# Fitting a Nanobody to an Anti-Sigma Factor Antagonist

How do you cover a greasy patch of protein while satisfying the charges around it? That was the problem posed by this site on an anti-sigma factor antagonist from Actinomycetes, where helices bearing leucine, valine and arginine lay beside acidic loops.

The target sequence: MKLTVATTERDDVTIVTVSGEVDVYTAPQLRSALEERIAAGHTAIIVDLQGVGFLDSTGLGVLVGRLKAVKKVDGWLRVVCTNERILRLFGITGLDRVLPIHESVDAALAAGPDDFLEPDVPA

The starting nanobody: QVQLVESGGGMVQPGGSLRLSCAASGFTYTNSISSWVRRAPGKGPEWVSVILEGGDWTSYADSVEGRFTISRDNAKNTLYLQMNSLKPEDTALYYCARLVPPRYEEDITYWGQGTQVTVSS

Predicted starting complex, target first:
Amino acid sequence: MKLTVATTERDDVTIVTVSGEVDVYTAPQLRSALEERIAAGHTAIIVDLQGVGFLDSTGLGVLVGRLKAVKKVDGWLRVVCTNERILRLFGITGLDRVLPIHESVDAALAAGPDDFLEPDVPA
Amino acid sequence: QVQLVESGGGMVQPGGSLRLSCAASGFTYTNSISSWVRRAPGKGPEWVSVILEGGDWTSYADSVEGRFTISRDNAKNTLYLQMNSLKPEDTALYYCARLVPPRYEEDITYWGQGTQVTVSS
């Protein structure tokens, strides 16, 4: 199994830590973990992707689908990502304009509801 | 040799409509992320819209929400952008992009050459 998903709670925030590769074979594992937390009423979520070495369109689909789901119940979903290849994926697709992306879990915890960090891509 | 070719641009009066197309060749679409990006005169690139494989998620920049609709036809390997209620601020060179996420090799992003949209009275 190439994906590990671990869930912890800090105050009222659920932190979902993901390690490995997110693709068509592993994405259901991530989807189920997020769905379970949202269904249980945990709608303030940080998805920590720092341990993720690969993410494809199926993995992106999970993230945006869960963002849509949590927004329907007045929640939020923030992403922690430092992998430049994955950050470029967010930037090229424009999804970083709807998924708040942070450099650390502490930064994501400190953010306000409308705080977005635009990736600073060197020219 | 992948090519993306945009078409459907042109000049239109404010309030008008245009439909952009982006035909792909040399590329079998699967698990890619498709988007429209625009570059207005004197400005950097601005994300307009994205559609994920399977069409179950679409997203739009606030400036175009409710006026633009992204869609795709996987059988024809073609991406579309329906633009309604056009404004002078929509004047830009519109590019389509397809991103195939990397696994073990370099990132692969395909861009077209763009199609010009000009909205003026």
């Amino acid at each position: 199994m190439k994906l590990t998903v671990a869930t912890t709670e800090r105050d009222d925030v659920t932190i979902v830590t993901v390690s490995g590769e997110v693709d068509v074979y592993t994405a259901p594992q991530l989807r189920s973990a997020l769905e379970e937390r949202i269904a249980a009423g945990h709608t303030a979520i940080i998805v920590d992707l720092q341990g993720v070495g690969f993410l494809d369109s199926t993995g992106l689909g999970v993230l945006v689908g869960r963002l849509k789901a949590v927004k329907k119940v007045d929640g939020w979903l923030r992403v922690v990502c430092t992998n430049e290849r994955i950050l470029r994926l967010f930037g090229i697709t424009g999804l970083d304009r709807v998924l708040p992306i942070h450099e650390s879990v502490d930064a994501a915890l400190a953010a306000g509801p409308d705080d977005f960090l635009e990736p600073d891509v060197p020219a | 040799q992948v090519q993306l070719v945009e078409s459907g641009g042109g000049m239109v009066q404010p309030g008008g409509s245009l439909r952009l197309s982006c035909a792909a060749s040399g590329f079998t679409y699967t698990n890619s992320i498709s988007s429209w990006v625009r570059r207005a005169p004197g400005k950097g690139p601005e994300w307009v819209s994205v559609i994920l494989e399977g069409g179950d998620w679409t997203s739009y920049a606030d400036s175009v929400e409710g006026r633009f609709t992204i869609s795709r036809d996987n059988a024809k390997n073609t991406l579309y952008l329906q633009m309604n209620s056009l404004k002078p601020e929509d004047t830009a060179l519109y590019y389509c992009a397809r991103l195939v996420p990397p696994r073990y090799e370099e990132d692969i992003t395909y861009w077209g050459q763009g199609t010009q949209v000009t909205v003026s009275s």

Every structure and binding verdict here was computed, and none was measured. Numbering is sequential along each chain, with no antibody scheme. Each trial edited the best design so far, the parent, and residues are the binder's unless marked as the target's.

## Trial 1

We begin with Ile33Leu + Tyr104Phe + Glu106Arg. In CDR1, Ile33 rested against target Ser57, Leu60, Leu89 and Thr93. In CDR3, Tyr104 grazed target Glu21, and Glu106 grazed target Arg85.

Carrying these edits, the nanobody was probably a weaker binder than the parent. No reliable pose emerged, so repulsion between Arg106 and target Arg85 was only a guess.

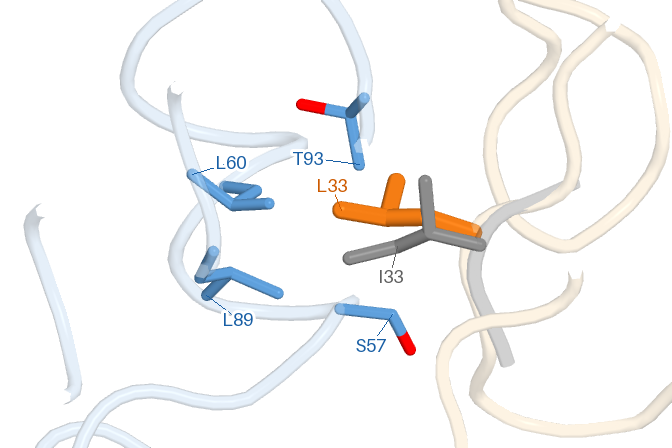
Ile33Leu overlaid on the parent's pose, with the old side chain gray, the new orange, and target Ser57, Leu60, Leu89 and Thr93 blue. In every panel, a dashed line is a polar contact in that particular model; the text goes by what most predictions agree on, which may be fewer bonds.

## Trial 2

Next came Trp57Tyr + Glu105Gly + Glu106Pro. Trp57, in CDR2, lay against target Val64 and Lys68, while the Glu105 backbone hydrogen-bonded to target Arg85, which Glu106 brushed.

In simulations of the complex, this variant was predicted to bind less favorably than the parent. Its placement was uncertain; either the smaller ring or altered CDR3 flexibility could have been responsible.

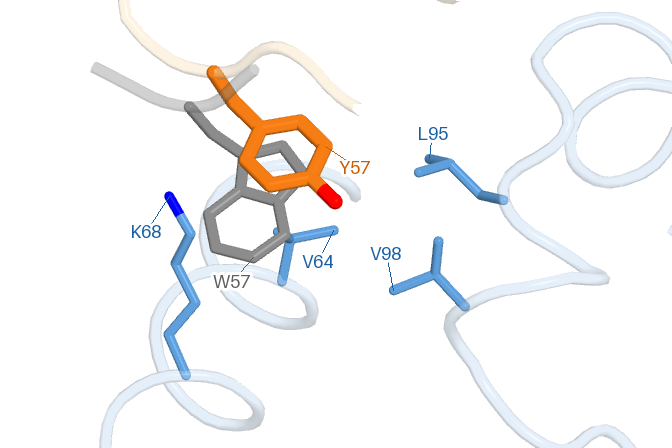
Trp57Tyr beside target Val64, Lys68, Leu95 and Val98.

## Trial 3

Now consider Ser35Asp + Arg103Ser + Tyr104Asp. Arg103, in CDR3, formed salt bridges with target Glu21 and Asp23 and leaned on target Phe54. Ser35 skimmed target Ile92 and Thr93, and Tyr104 skimmed target Glu21.

Interaction with the target was predicted to be disfavored. There was no trustworthy pose, but removing a positive charge and adding a negative one near an acidic loop plausibly hurt.

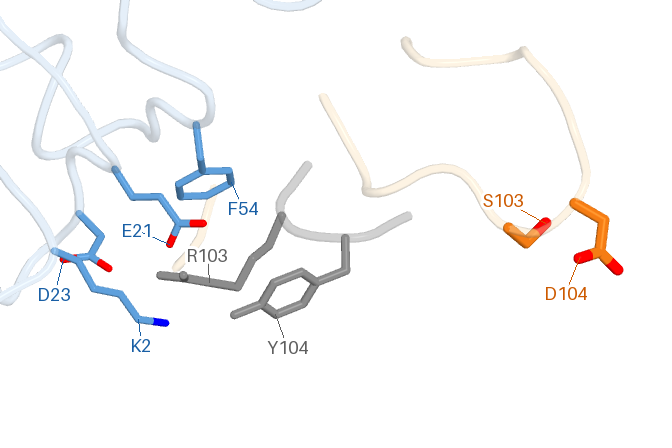
Arg103Ser + Tyr104Asp overlaid on the parent's pose, near target Glu21, Asp23 and Phe54.

## Trial 4

Glu53Ala + Asp56Glu changed CDR2, where Glu53 scarcely reached target Ser57 and Asp56 had no lasting contact.

This variant bound far better, probably, and became the parent. The Ala53 backbone hydrogen-bonded to target Ser57. Glu56 reached target Gly61 and Val64, its backbone bonding to target Lys68. Trp57 gained a hydrogen bond to the target's Thr93 backbone. Less bulk at 53 and more reach at 56 may together have seated the loop.

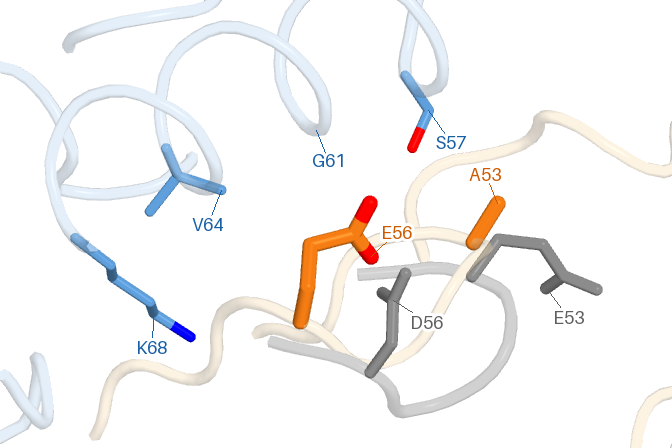
Glu53Ala + Asp56Glu with target Ser57, Gly61, Val64 and Lys68.

## Trial 5

Then came Ile33Val + Trp57Asp. Ile33 touched target Ser57 and Thr93, and Trp57 now spread across target Val64, Thr93, Gly94, Leu95 and Val98.

In silico, affinity declined sharply relative to the parent. The variant could not be placed reliably, but a small carboxylate seemed a poor substitute for an indole on that largely nonpolar surface.

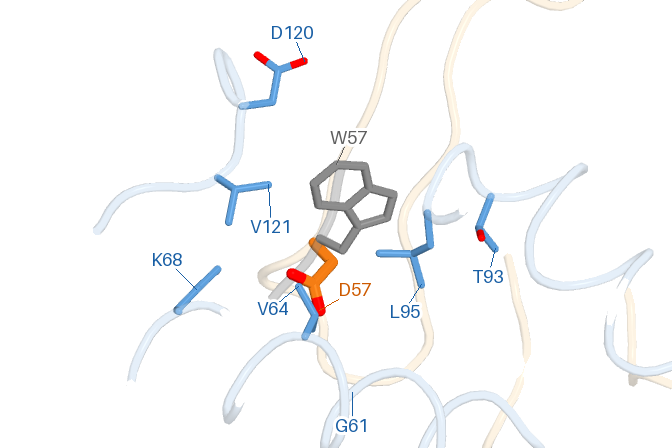
Trp57Asp overlaid on the parent's pose, near target Val64, Lys68, Thr93 and Leu95.

## Trial 6

Ser32Asp altered a CDR1 residue that only brushed target Ser57.

With this edit, the nanobody was probably a stronger binder, and it became the parent. Asp32 remained just as peripheral, while Ser59 gained a hydrogen bond to target Arg97. The local contacts did not explain the gain.

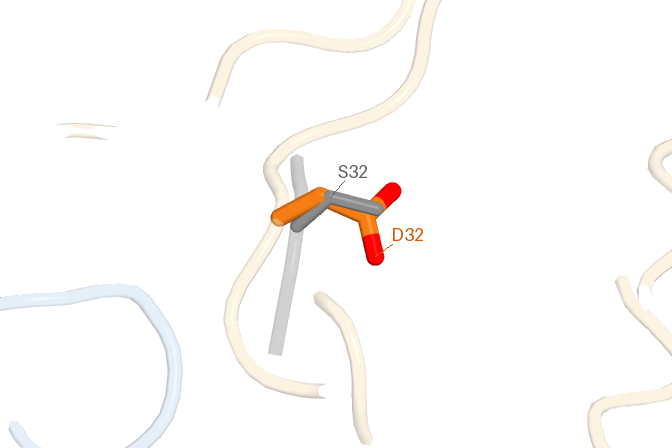
Ser32Asp, with no target residue close enough to draw.

## Trial 7

Arg103His replaced the arginine that paired with target Glu21 and Asp23 and lay against target Met1 and Phe54.

In the modelled complex, the variant was predicted to bind less favorably than the parent. His103 merely grazed target Arg85, and the Ser59 hydrogen bond disappeared. Histidine, shorter and mostly neutral, presumably could not sustain the salt bridges.

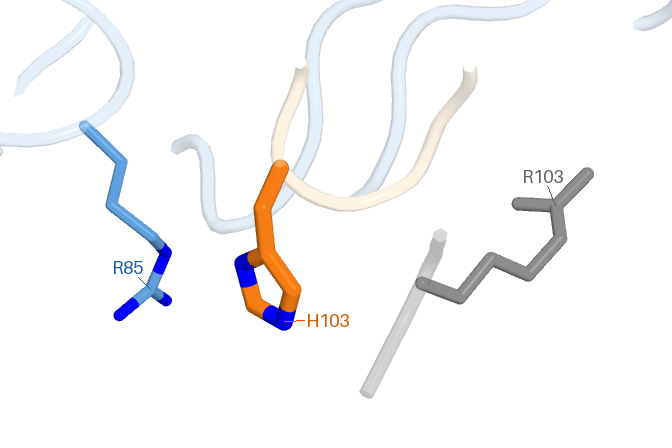
Arg103His near target Arg85, with the parent overlaid on the new pose.

## Trial 8

Val50Lys + Glu56Asp returned us to CDR2. Val50 touched target Thr93, while Glu56 touched target Gly61 and Val64 and bonded to target Lys68.

Binding was expected to be disfavored. Lys50 hydrogen-bonded to the target's Ile92 backbone; Asp56 kept its backbone bond but lost the packing. The shorter reach, or partial burial of lysine's charge, may have been the cost.

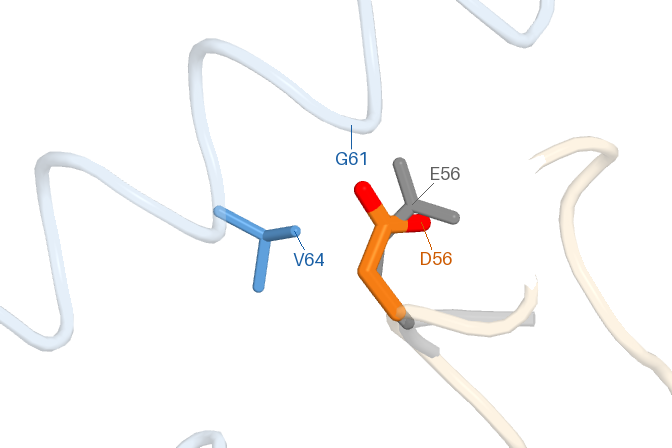
Glu56Asp beside target Gly61 and Val64.

## Trial 9

Take Asn31Ala + Trp57Met. Asn31, in CDR1, hydrogen-bonded to target Asp56, and Trp57 covered the patch around target Leu95.

This variant probably bound much worse. Ala31 made a backbone hydrogen bond with target Ser57. Met57 retained target Val64, Gly94 and Leu95 but lost target Val98 and Thr93, suggesting that greasiness alone could not replace tryptophan's breadth and hydrogen-bond donor.

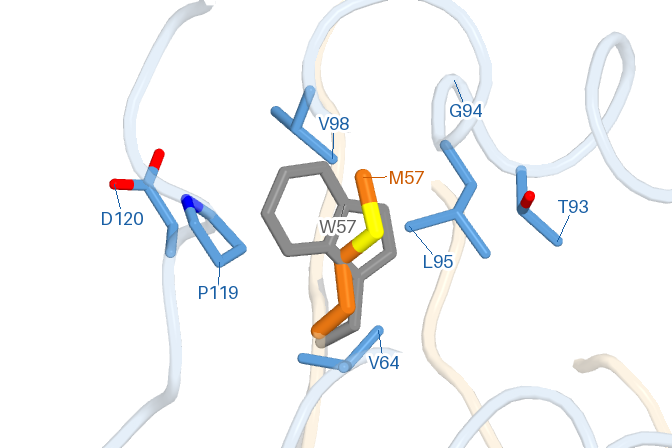
Trp57Met with target Val64, Thr93, Gly94, Leu95 and Val98.

## Trial 10

Glu56Thr changed only the residue lying along target Gly61 and Val64.

Computed affinity fell below the parent's. As with aspartate, the backbone bond to target Lys68 survived, while the packing and the Ser59 hydrogen bond went. Glutamate's length likely mattered.

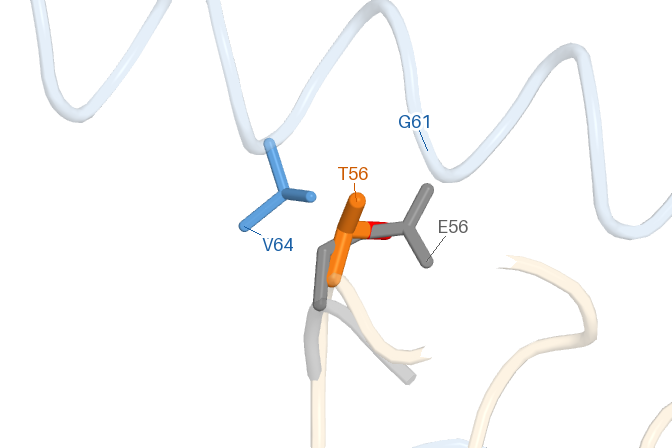
Glu56Thr beside target Gly61 and Val64.

## Trial 11

Asn31Phe + Ala53Ser + Pro102Glu touched every CDR. Asn31 hydrogen-bonded to target Asp56, and the backbones of Ala53 and Pro102 bonded to target Ser57 and Arg85, respectively.

Carrying these edits, the nanobody was probably a stronger binder, and it became the parent. Phe31 lay against target Asp56 and bonded backbone to backbone with target Ser57, to which Ser53 added a side-chain hydrogen bond. Glu102 kept the backbone bond. A firmer hold on target Ser57 may have helped, though no edit was isolated.

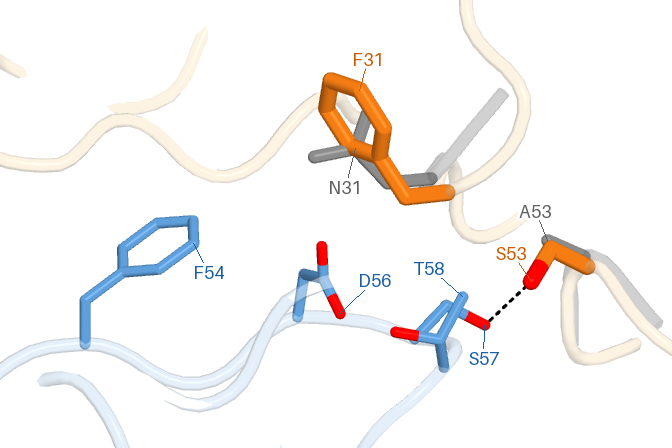
Asn31Phe + Ala53Ser with target Phe54, Asp56, Ser57 and Thr58.

## Trial 12

Pro101Phe replaced a CDR3 proline nestled against target Phe54, Asp56 and Leu89.

In simulations, the variant's predicted binding was far less favorable. Phe101 kept target Phe54 and Leu89, but Phe31 lost its hold on target Asp56 and Ser57. The larger ring may have crowded CDR1, or CDR3 may have needed proline's rigidity.

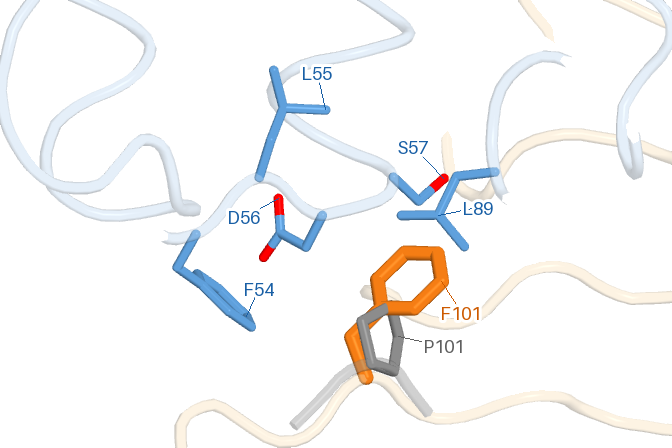
Pro101Phe among target Phe54, Asp56, Ser57 and Leu89.

## Trial 13

Asp32Tyr + Leu99Phe enlarged marginal residues: Asp32 grazed target Ser57, and Leu99, in CDR3, grazed target Arg88, Leu89 and Ile92.

The interaction was predicted to be disfavored. Tyr32 stayed peripheral, Phe99 settled against target Leu89 and Ile92, and Pro101 lost target Leu89. CDR1 also exchanged contacts, and this mixture offered no clear explanation.

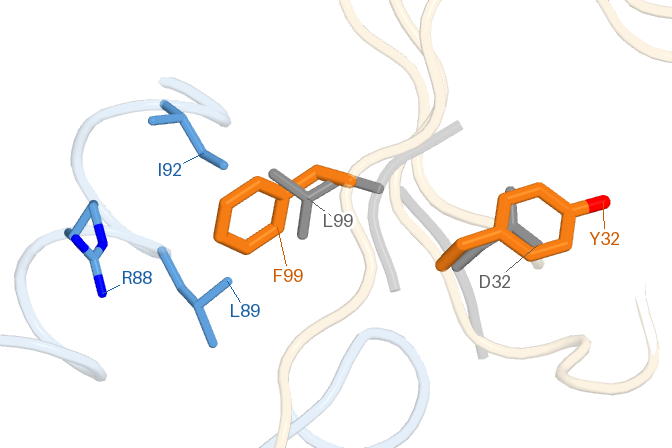
Asp32Tyr + Leu99Phe with target Arg88, Leu89 and Ile92.

## Trial 14

Next was Leu52Asn + Arg103Val. Leu52, in CDR2, sat against target Leu60 and Thr93, while Arg103 bridged target Glu21 and Asp23.

This variant bound far worse, probably. No dependable pose emerged, but asparagine seemed too polar for leucine's place, and valine could form no salt bridge.

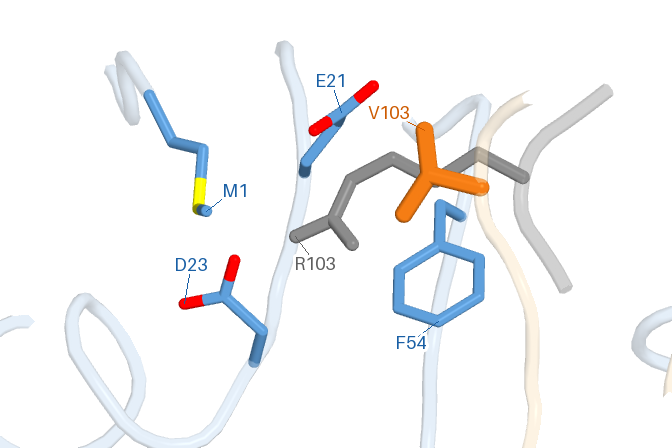
Arg103Val overlaid on the parent's pose, near target Met1, Glu21, Asp23 and Phe54.

## Trial 15

Consider Phe31Leu + Ser59His + Asp107Asn. Phe31 engaged target Asp56 and Ser57, and Ser59 now only skimmed target Thr93 and Arg97. Asp107, in CDR3, formed salt bridges with target Arg85 and Arg88.

In silico, affinity dropped steeply. Leu31 made only glancing contact, His59 met target Val98, and Asn107 hydrogen-bonded to the target's Arg85 backbone. The lost salt bridges likely contributed, although Glu56 and Trp57 also lost hydrogen bonds.

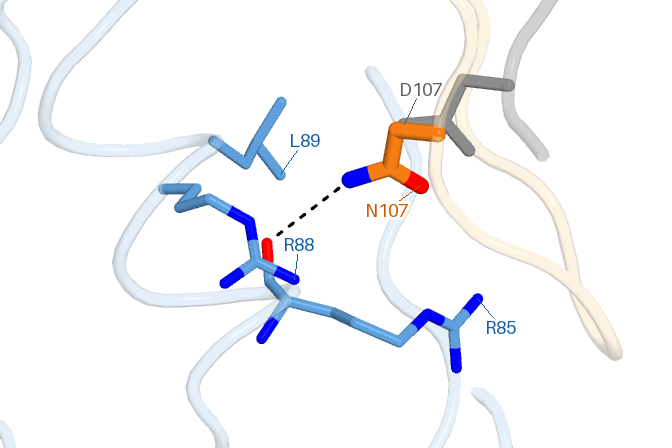
Asp107Asn beside target Arg85, Arg88 and Leu89.

## Trial 16

Leu52Tyr + Glu56Phe + Trp57Met reworked CDR2. Leu52 touched target Leu60 and Thr93, Glu56 met target Gly61 and Lys68, and Trp57 covered the nonpolar patch.

So edited, the nanobody was probably a much weaker binder than the parent. The pose shifted: Tyr52 met target Ser57 and Leu60, Phe56 found no stable partner, and Met57 reached only target Gly61. The loop had apparently lost its fit.

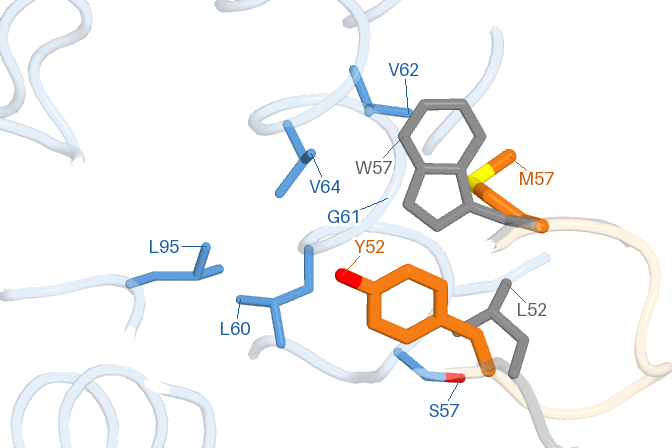
Leu52Tyr + Trp57Met near target Ser57, Leu60, Gly61 and Val64, with the parent overlaid on the new pose.

## Trial 17

Glu102Phe + Arg103Tyr put aromatic rings into CDR3. Both original backbones bonded to target Arg85, and Arg103 paired with target Glu21 and Asp23.

From simulations, this variant was expected to bind far less favorably. Phe102 kept its backbone bond, and Tyr103 lay against target Glu21, Gly53 and Phe54. Packing seemingly could not make up for the missing salt bridges.

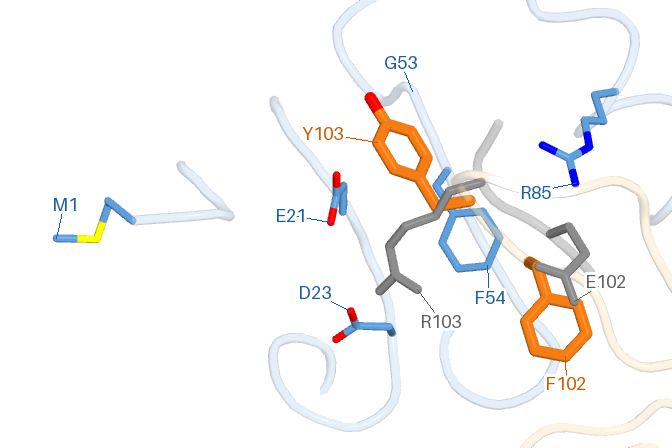
Glu102Phe + Arg103Tyr with target Glu21, Asp23, Gly53, Phe54 and Arg85.

## The design and its lessons

The best design came from trial 11. It carried Asn31Phe + Ser32Asp + Glu53Ser + Asp56Glu + Pro102Glu and was predicted to bind far better than the start.

Its sequence: QVQLVESGGGMVQPGGSLRLSCAASGFTYTFDISSWVRRAPGKGPEWVSVILSGGEWTSYADSVEGRFTISRDNAKNTLYLQMNSLKPEDTALYYCARLVPERYEEDITYWGQGTQVTVSS

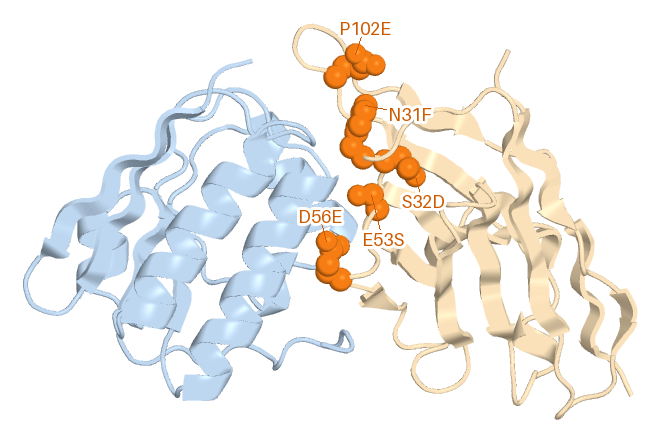
The whole final complex, with the target pale blue, the binder pale orange, and side chains differing from the start as orange spheres.

So what did this target want? The predictions favored tryptophan at 57 and leucine at 52 over its nonpolar surface, arginine at 103 facing its acidic loop, and aspartate at 107 facing its arginines. They also favored glutamate's reach at 56, compact proline at 101 and, for unclear reasons, aspartate at 32. Phenylalanine at 31 and a small residue at 53 suited the region around target Ser57.

Only positions 32, 56, 101 and 103 were edited alone, so the other preferences were less certain. Overall, the predictions argued against shrinking 56 or 57, enlarging 101, or removing the charge at 103 or 107.